Scientist: The surface this minibinder covers is a stretch of strands and neighbouring loops on excinuclease ABC subunit A from Bdellovibrio, whose sequence here may be a single domain. The binder has 66 residues, with two helices joined by a long loop.

The target sequence: MKSLILASLLIGSSAFADTTLFNCVVPAQTPSVKATVVLADDQSADFVTLTVVEKKGTSTFFFQGDKGSVTEQVKAGSLQFLAMTEQSAQGADGVIVNTGLFSINADQKGAFSGLLLAKGNIYPLSCSK

The starting binder: MSRLQRLFRELERVAEEVIEEAEKAGEEEVPGDTSDLRYRDYPSEEDFLVAVIEVLRRELEERRRR

The two are predicted to dock like this:
């Protein structure tokens, strides 16, 4: 009898979890702006979601890179991308295109910091995994 | 290092200086404003980054004149 068949079935069940790569805040005495970077569990590409939560609302940006490219950047001590959201205003006024320019680097201690430019603002970032 | 990676590093340098000037002025929240730039108006990611850097350099220069 081959018990390895049961092990093969269990391998398939692990493919549904996304990975949080970074939890970032804008440094402050009471941080109120948070940015979270999530890598989707996808076999074909690295799909990244950047979510920015602040008092005035939540914004979501998407980036797609080649499979493995995001994890290789992080291993090398950085993560840099231009992320896009498409937001169509309802009605006839057209498409509002928002971009996020995200760039963080590891310091000598291995902590990641950098910035996000989005929504017309500069957000300095301090990040942890 | 790619040209795109070099542009991100330049963006970081200029943005950090803007943040420093804003902190000197006692500004509490988010420094700078690039909201007039739209990615779709540029032929490439690199051209957009160059435009953003230029906006930040002008912001930095104006803050230093205050």
């Amino acid at each position: 009898m081959k018990s390895l068949i049961l092990a093969s079935l269990l391998i398939g069940s692990s493919a549904f979890a996304d990975t949080t790569l970074f939890n970032c805040v804008v440094p402050a005495q009471t941080p109120s702006v948070k940015a979270t970077v999530v890598l989707a569990d996808d076999q074909s590409a690295d799909f990244v979601t950047l979510t920015v939560v602040e008092k005035k609302g939540t914004s979501t940006f998407f980036f797609q890179g080649d499979k493995g490219s995001v994890t290789e950047q992080v291993k090398a001590g950085s993560l840099q991308f231009l992320a896009m959201t498409e937001q169509s205003a309802q009605g006839a006024d057209g498409v509002i295109v928002n971009t996020g320019l995200f760039s963080i680097n590891a310091d000598q201690k291995g902590a990641f910091s950098g910035l996000l430019l989005a929504k017309g603002n500069i957000y300095p970032l301090s990040c942890s995994k | 290092m790619s040209r795109l990676q070099r542009l991100f590093r330049e963006l970081e340098r200029v943005a950090e200086e803007v943040i420093e000037e804003a902190e000197k002025a006692g500004e509490e929240e988010v420094p700078g404003d690039t909201s007039d730039l739209r990615y779709r108006d540029y032929p490439s990611e690199e051209d957009f980054l160059v435009a953003v850097i230029e906006v930040l350099r002008r912001e930095l220069e104006e803050r230093r004149r205050r």

Colleague: Every structure and binding outcome we discuss is computed, not measured.

Scientist: In the binder's first helix, Phe8 rests against target Gln80, Phe81, Leu101 and Ser103. What does Phe8Trp do?

Colleague: Computed binding goes up, and this mutant becomes the current lead. Tryptophan keeps those partners and adds target Phe102. Its larger ring probably covers the strands more fully, although some contacts elsewhere are lost.

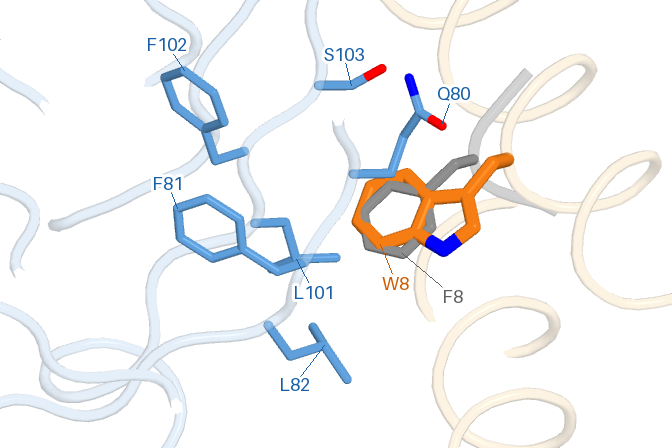
Phe8Trp, with the old side chain gray, the new one orange, and target residues including Gln80, Leu101 and Phe102 blue. Throughout, dashed lines are the polar contacts of just the one model drawn; some don't hold up in repeat predictions, and the text doesn't count them.

Scientist: Binder Leu11, a turn along, now touches target Leu117. What about Leu11Val?

Colleague: It comes out behind in the prediction. Valine meets target Leu101 instead, and binder Phe48 loses that same partner. The shorter side chain may be unable to reach Leu117.

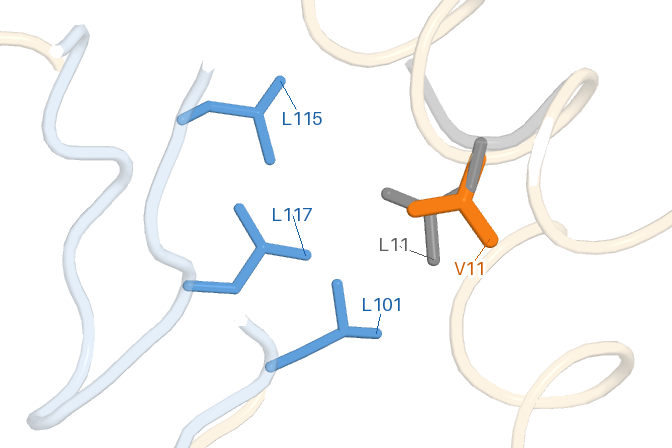
Leu11Val beside target Leu101, Leu115 and Leu117.

Scientist: And Phe48Leu, in the second helix, where the ring lies against target Leu82 and Leu101?

Colleague: Computed binding is about level, so the lead keeps phenylalanine. Leucine retains only Leu82, which suggests that this position's contact with Leu101 is dispensable.

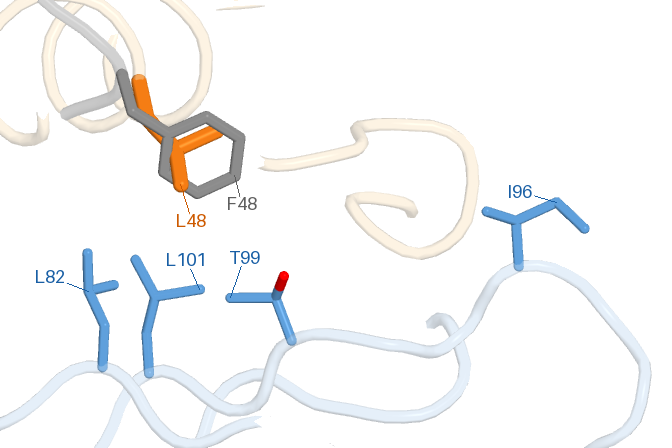
Phe48Leu near target Leu82, Ile96, Thr99 and Leu101.

Scientist: Thr34, in the binder's loop, has no consistent target partner. How does Thr34Phe fare?

Colleague: It outperforms the lead in silico, making Phe8Trp+Thr34Phe the current lead. The ring reaches target Ile96, Leu117 and Ile122, probably burying hydrophobic surface that threonine leaves open. Binder Tyr39 also gains a backbone hydrogen bond with target Gly94.

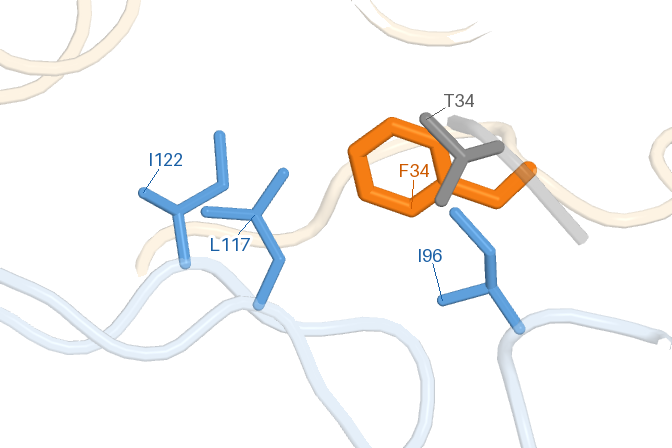
Thr34Phe with target Ile96, Leu117 and Ile122.

Scientist: Back in the first helix, Ile19 sits against target Ile122 and Pro124. What happens with Ile19Ala?

Colleague: Computed binding goes down sharply. Alanine only grazes those residues, so its methyl group likely leaves a gap where isoleucine fits closely.

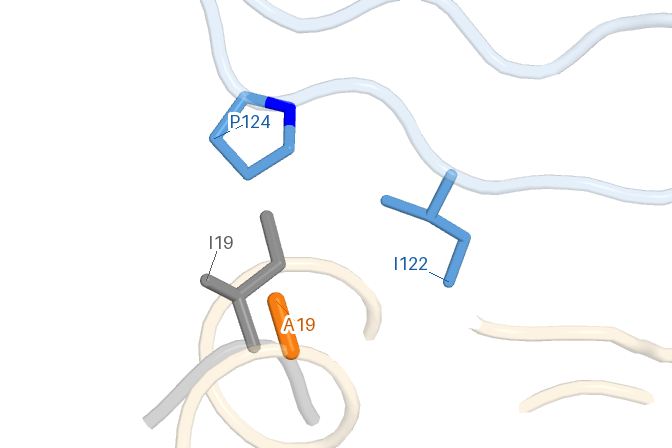
Ile19Ala beside target Ile122 and Pro124.

Scientist: And Ile19Ser, replacing the same isoleucine?

Colleague: That mutant is far inferior by the score. Serine just brushes target Pro124 and misses Ile122. Both results suggest that this spot needs nonpolar bulk, and isoleucine stays.

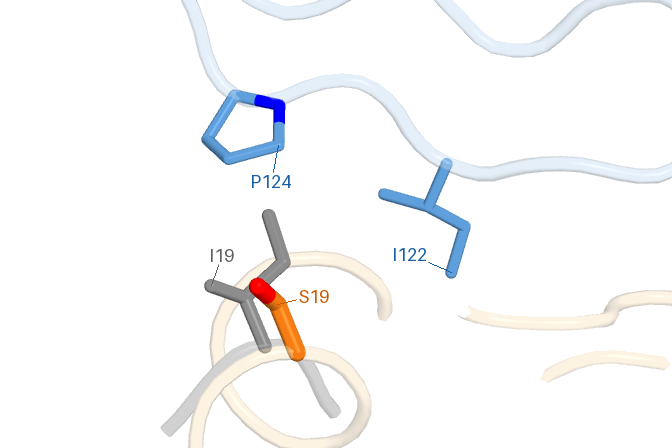
Ile19Ser beside target Ile122 and Pro124.

Scientist: Binder Glu28 lies in the loop, without lasting target contact. What does Glu28Asp give?

Colleague: It underperforms in silico. Aspartate makes a marginal contact with target Gln29, while binder Arg38 loses target Val95. The charge is unchanged, and the contacts offer no clear explanation.

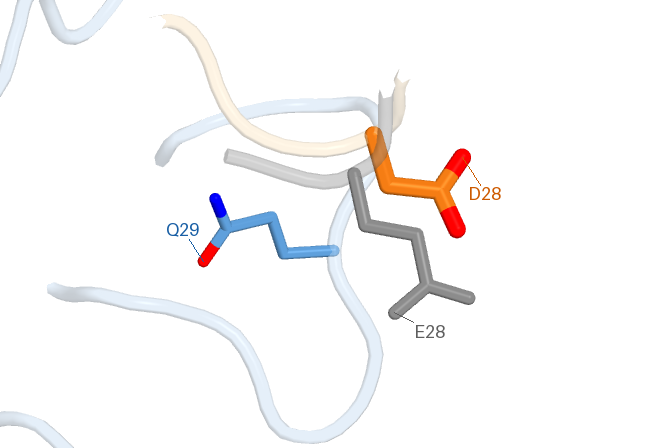
Glu28Asp near target Gln29.

Scientist: In the second helix, Leu56 contacts target Leu117 and Ile122. How about Leu56Tyr?

Colleague: The prediction puts it behind the current lead. Tyrosine keeps both partners, but binder Phe34 loses target Ile96 and Ile122. The two rings may be competing for one patch.

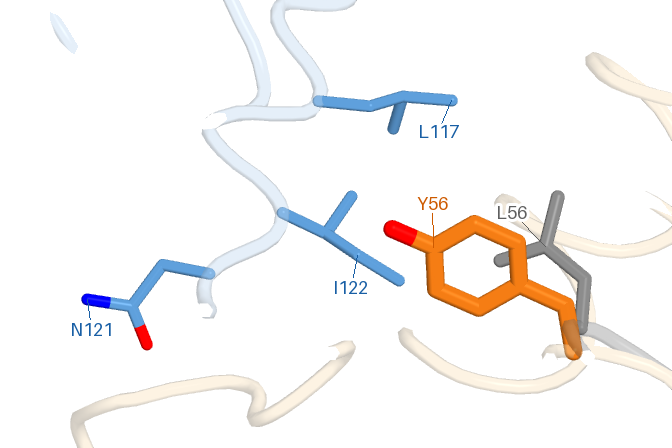
Leu56Tyr with target Leu117, Asn121 and Ile122.

Scientist: Glu12, in the first helix, hydrogen-bonds to target Gln80, Ser103 and Asn105. What follows from Glu12Phe?

Colleague: Computed binding goes down a long way. The ring lies against target Ser103, Ser113, Gly114 and Leu115, but cannot form those hydrogen bonds, and the binder's loop loses contacts too. Added packing apparently cannot replace a carboxylate matched to polar side chains.

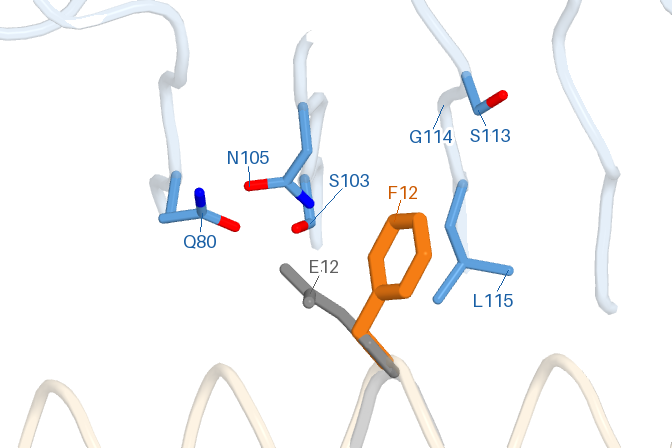
Glu12Phe among target Gln80, Ser103, Asn105 and Leu115.

Scientist: What about Glu29Asn? That loop glutamate only skims target Asn121.

Colleague: By the score, it is inferior. Asparagine forms a hydrogen bond to target Gln29, but binder Phe34 and Leu37 lose target Ile96, and binder Arg38 loses target Val95. The new bond may draw the loop into a less favorable position.

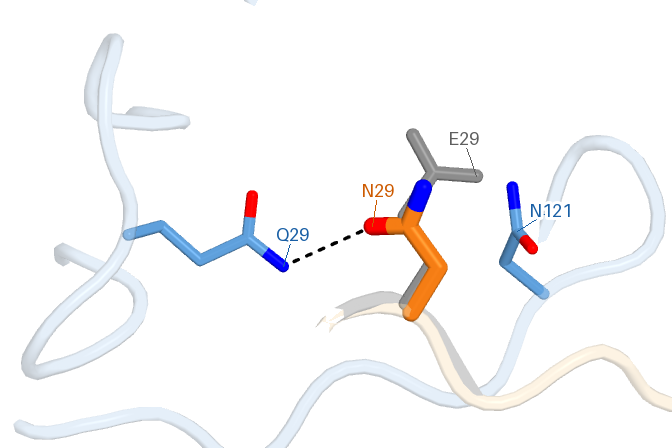
Glu29Asn near target Gln29 and Asn121.

Scientist: Glu16, in the first helix, makes only light contact with target Leu115. How does Glu16Leu compare?

Colleague: It comes out behind in the prediction. Leucine settles against Leu115, while binder Glu12 loses its hydrogen bond to target Gln80. Perhaps the extra nonpolar contact is too small to repay removing a well-hydrated charge.

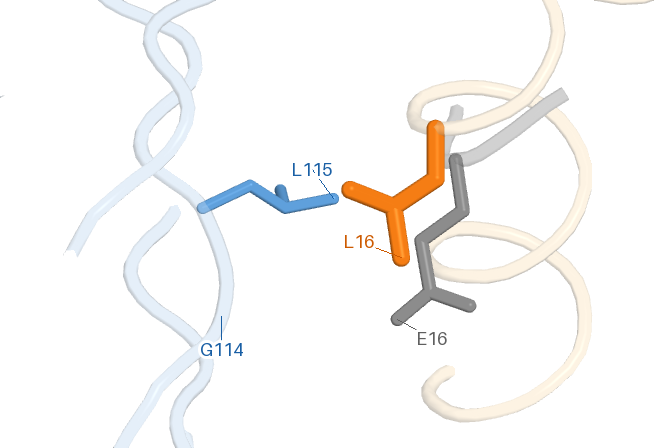
Glu16Leu beside target Gly114 and Leu115.

Scientist: The current lead's Trp8 covers target Gln80, Phe81, Leu101 and Ser103. What does Trp8Ile do?

Colleague: It underperforms severely in silico. The binder cannot be placed reliably, so there are no new contacts to interpret. With tryptophan also ahead of phenylalanine, this site seems to favor a broad, flat ring.

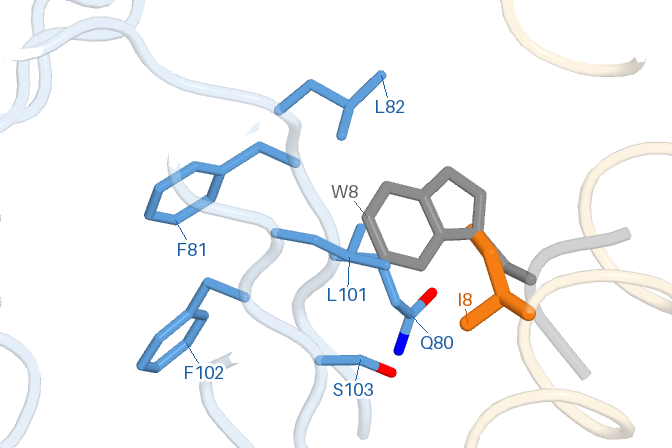
Trp8Ile with target Gln80, Phe81, Leu101 and Ser103.

Scientist: Pro31, in the binder's loop, lightly touches target Gly120 and Asn121. And Pro31Asp?

Colleague: Computed binding goes down. Aspartate grazes those residues and target Ile122, while binder Phe48 and Val52 lose target Ile96 and Leu101, respectively. Proline's rigidity may help to position the binder.

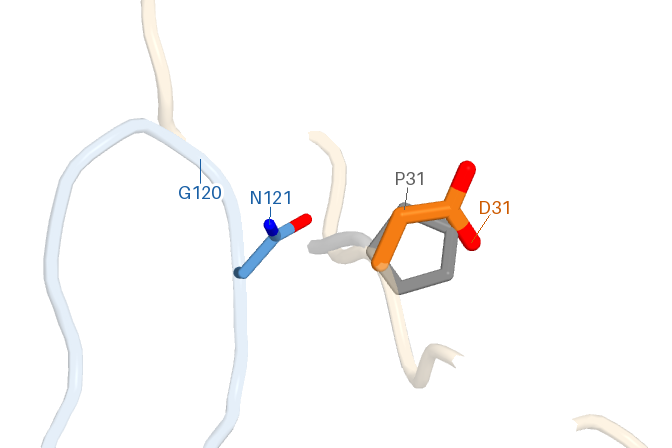
Pro31Asp near target Gly120 and Asn121.

Scientist: Binder Phe34 spans target Ile96, Leu117 and Ile122. What happens with Phe34Trp?

Colleague: This mutant is inferior by the score. Tryptophan keeps Leu117 but trades the isoleucines for target Ala118, Gly120 and Asn121, and binder Leu11 loses Leu117. The larger ring probably cannot sit where phenylalanine does.

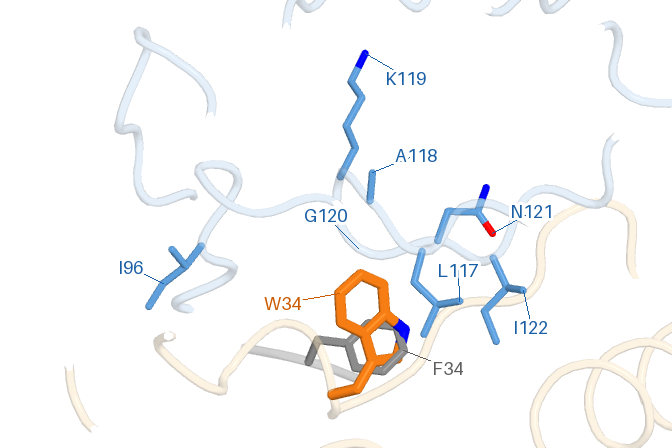
Phe34Trp among target Ile96, Leu117, Ala118, Gly120 and Asn121.

Scientist: Binder Leu37, also in the loop, leans on target Ile96 and shares a backbone hydrogen bond with it. What about Leu37Met?

Colleague: It falls far behind in the prediction. Methionine finds no stable partner, and the backbone bond between binder Tyr39 and target Gly94 disappears too. Leucine's branched shape may seat this stretch better than a flexible chain can.

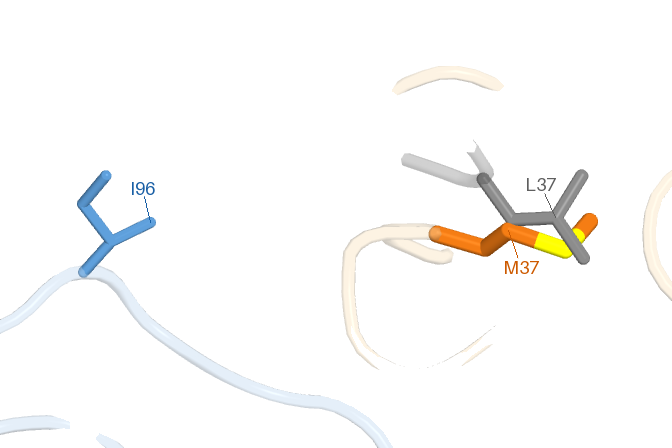
Leu37Met beside target Ile96.

Scientist: And Phe34Leu, replacing the ring that meets target Ile96, Leu117 and Ile122?

Colleague: Computed binding goes down, so phenylalanine stays. Leucine reaches Ile96 and Leu117 but misses Ile122, and hydrogen bonds to target Gln80 and Gly94 are lost elsewhere. Phenylalanine seems to fit better in size and shape than threonine, leucine or tryptophan.

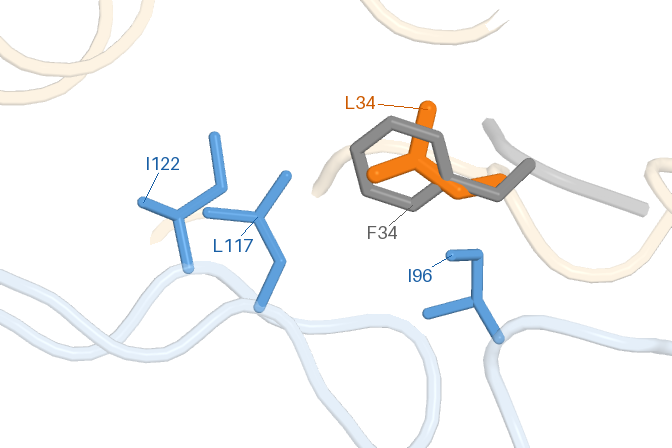
Phe34Leu with target Ile96, Leu117 and Ile122.

Scientist: Binder Leu11 still touches target Leu117. How does Leu11Val fare now that the lead carries Phe34?

Colleague: It underperforms by a wide margin in silico. Valine again switches to target Leu101, and this time the binder's loop loses contacts with target Ile96 and Gly94. Leucine's reach appears to matter in both backgrounds, and valine is also generally less suited to helices.

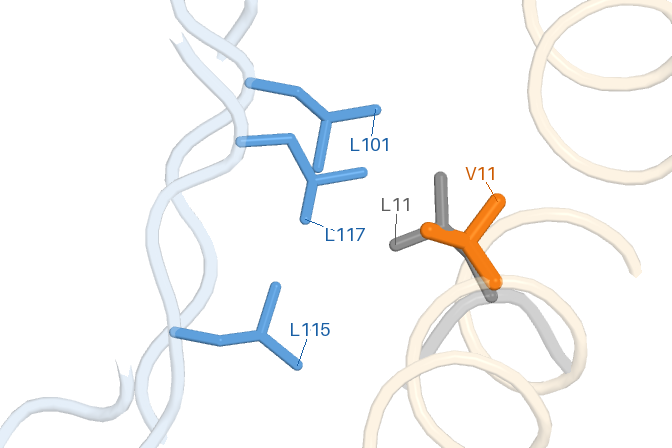
Leu11Val near target Leu101, Leu115 and Leu117.

Scientist: Gly32, in the binder's loop, forms a backbone hydrogen bond with target Gly120. What does Gly32Val do?

Colleague: It comes out ahead in the prediction and becomes the current lead. Valine keeps that bond and adds contact with target Ile122, while binder Val30 gains a hydrogen bond to target Asn121. These gains probably outweigh the loss of the loop's backbone bonds to target Ile96 and Gly94, and of binder Phe34's contact with Ile122.

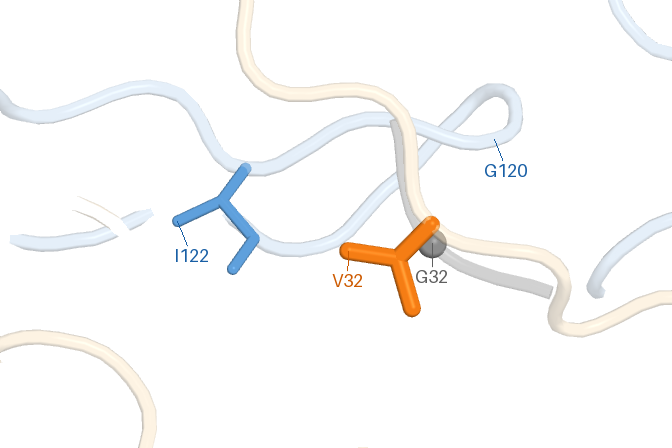
Gly32Val beside target Gly120 and Ile122.

Scientist: Which design ranks highest overall?

Colleague: Phe8Trp+Gly32Val+Thr34Phe, which is far superior to the start by the score and has a confidently predicted interface.

Its sequence: MSRLQRLWRELERVAEEVIEEAEKAGEEEVPVDFSDLRYRDYPSEEDFLVAVIEVLRRELEERRRR

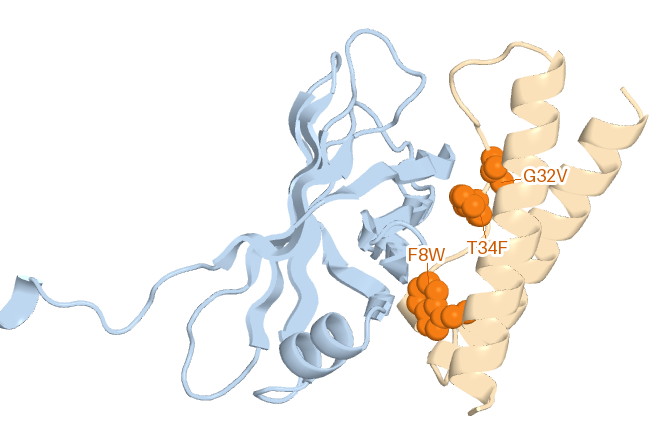
The final complex, with the target pale blue, the binder pale orange, and the side chains from Phe8Trp+Gly32Val+Thr34Phe as orange spheres.

Scientist: So what does this target want from a binder?

Colleague: The predictions favor closely fitted hydrophobic side chains around a polar anchor. On the first helix, that means tryptophan at 8 over target Phe81 and Leu101, leucine at 11 reaching target Leu117, and isoleucine at 19 against target Ile122 and Pro124. Binder Glu12 supplies the anchor, hydrogen-bonding to target Ser103 and Asn105.

In the loop, they favor valine at 32, which joins binder Val30 in backbone pairing along target Gly120 to Ile122, and phenylalanine at 34 against target Leu117. Binder Tyr39, Phe48, Val52 and Leu56 extend the nonpolar face, with leucine tolerated at 48. Leucine is preferred to methionine at 37, although it has no steady contact in the final model.

The predictions argue against shrinking binder positions 8, 11 or 19, replacing Glu12 with a nonpolar ring, enlarging 34 or 56 further, or trading Pro31 for aspartate. They also caution against judging a substitution by its new contact alone: at binder positions 16 and 29, a local gain comes with losses elsewhere and lower computed binding.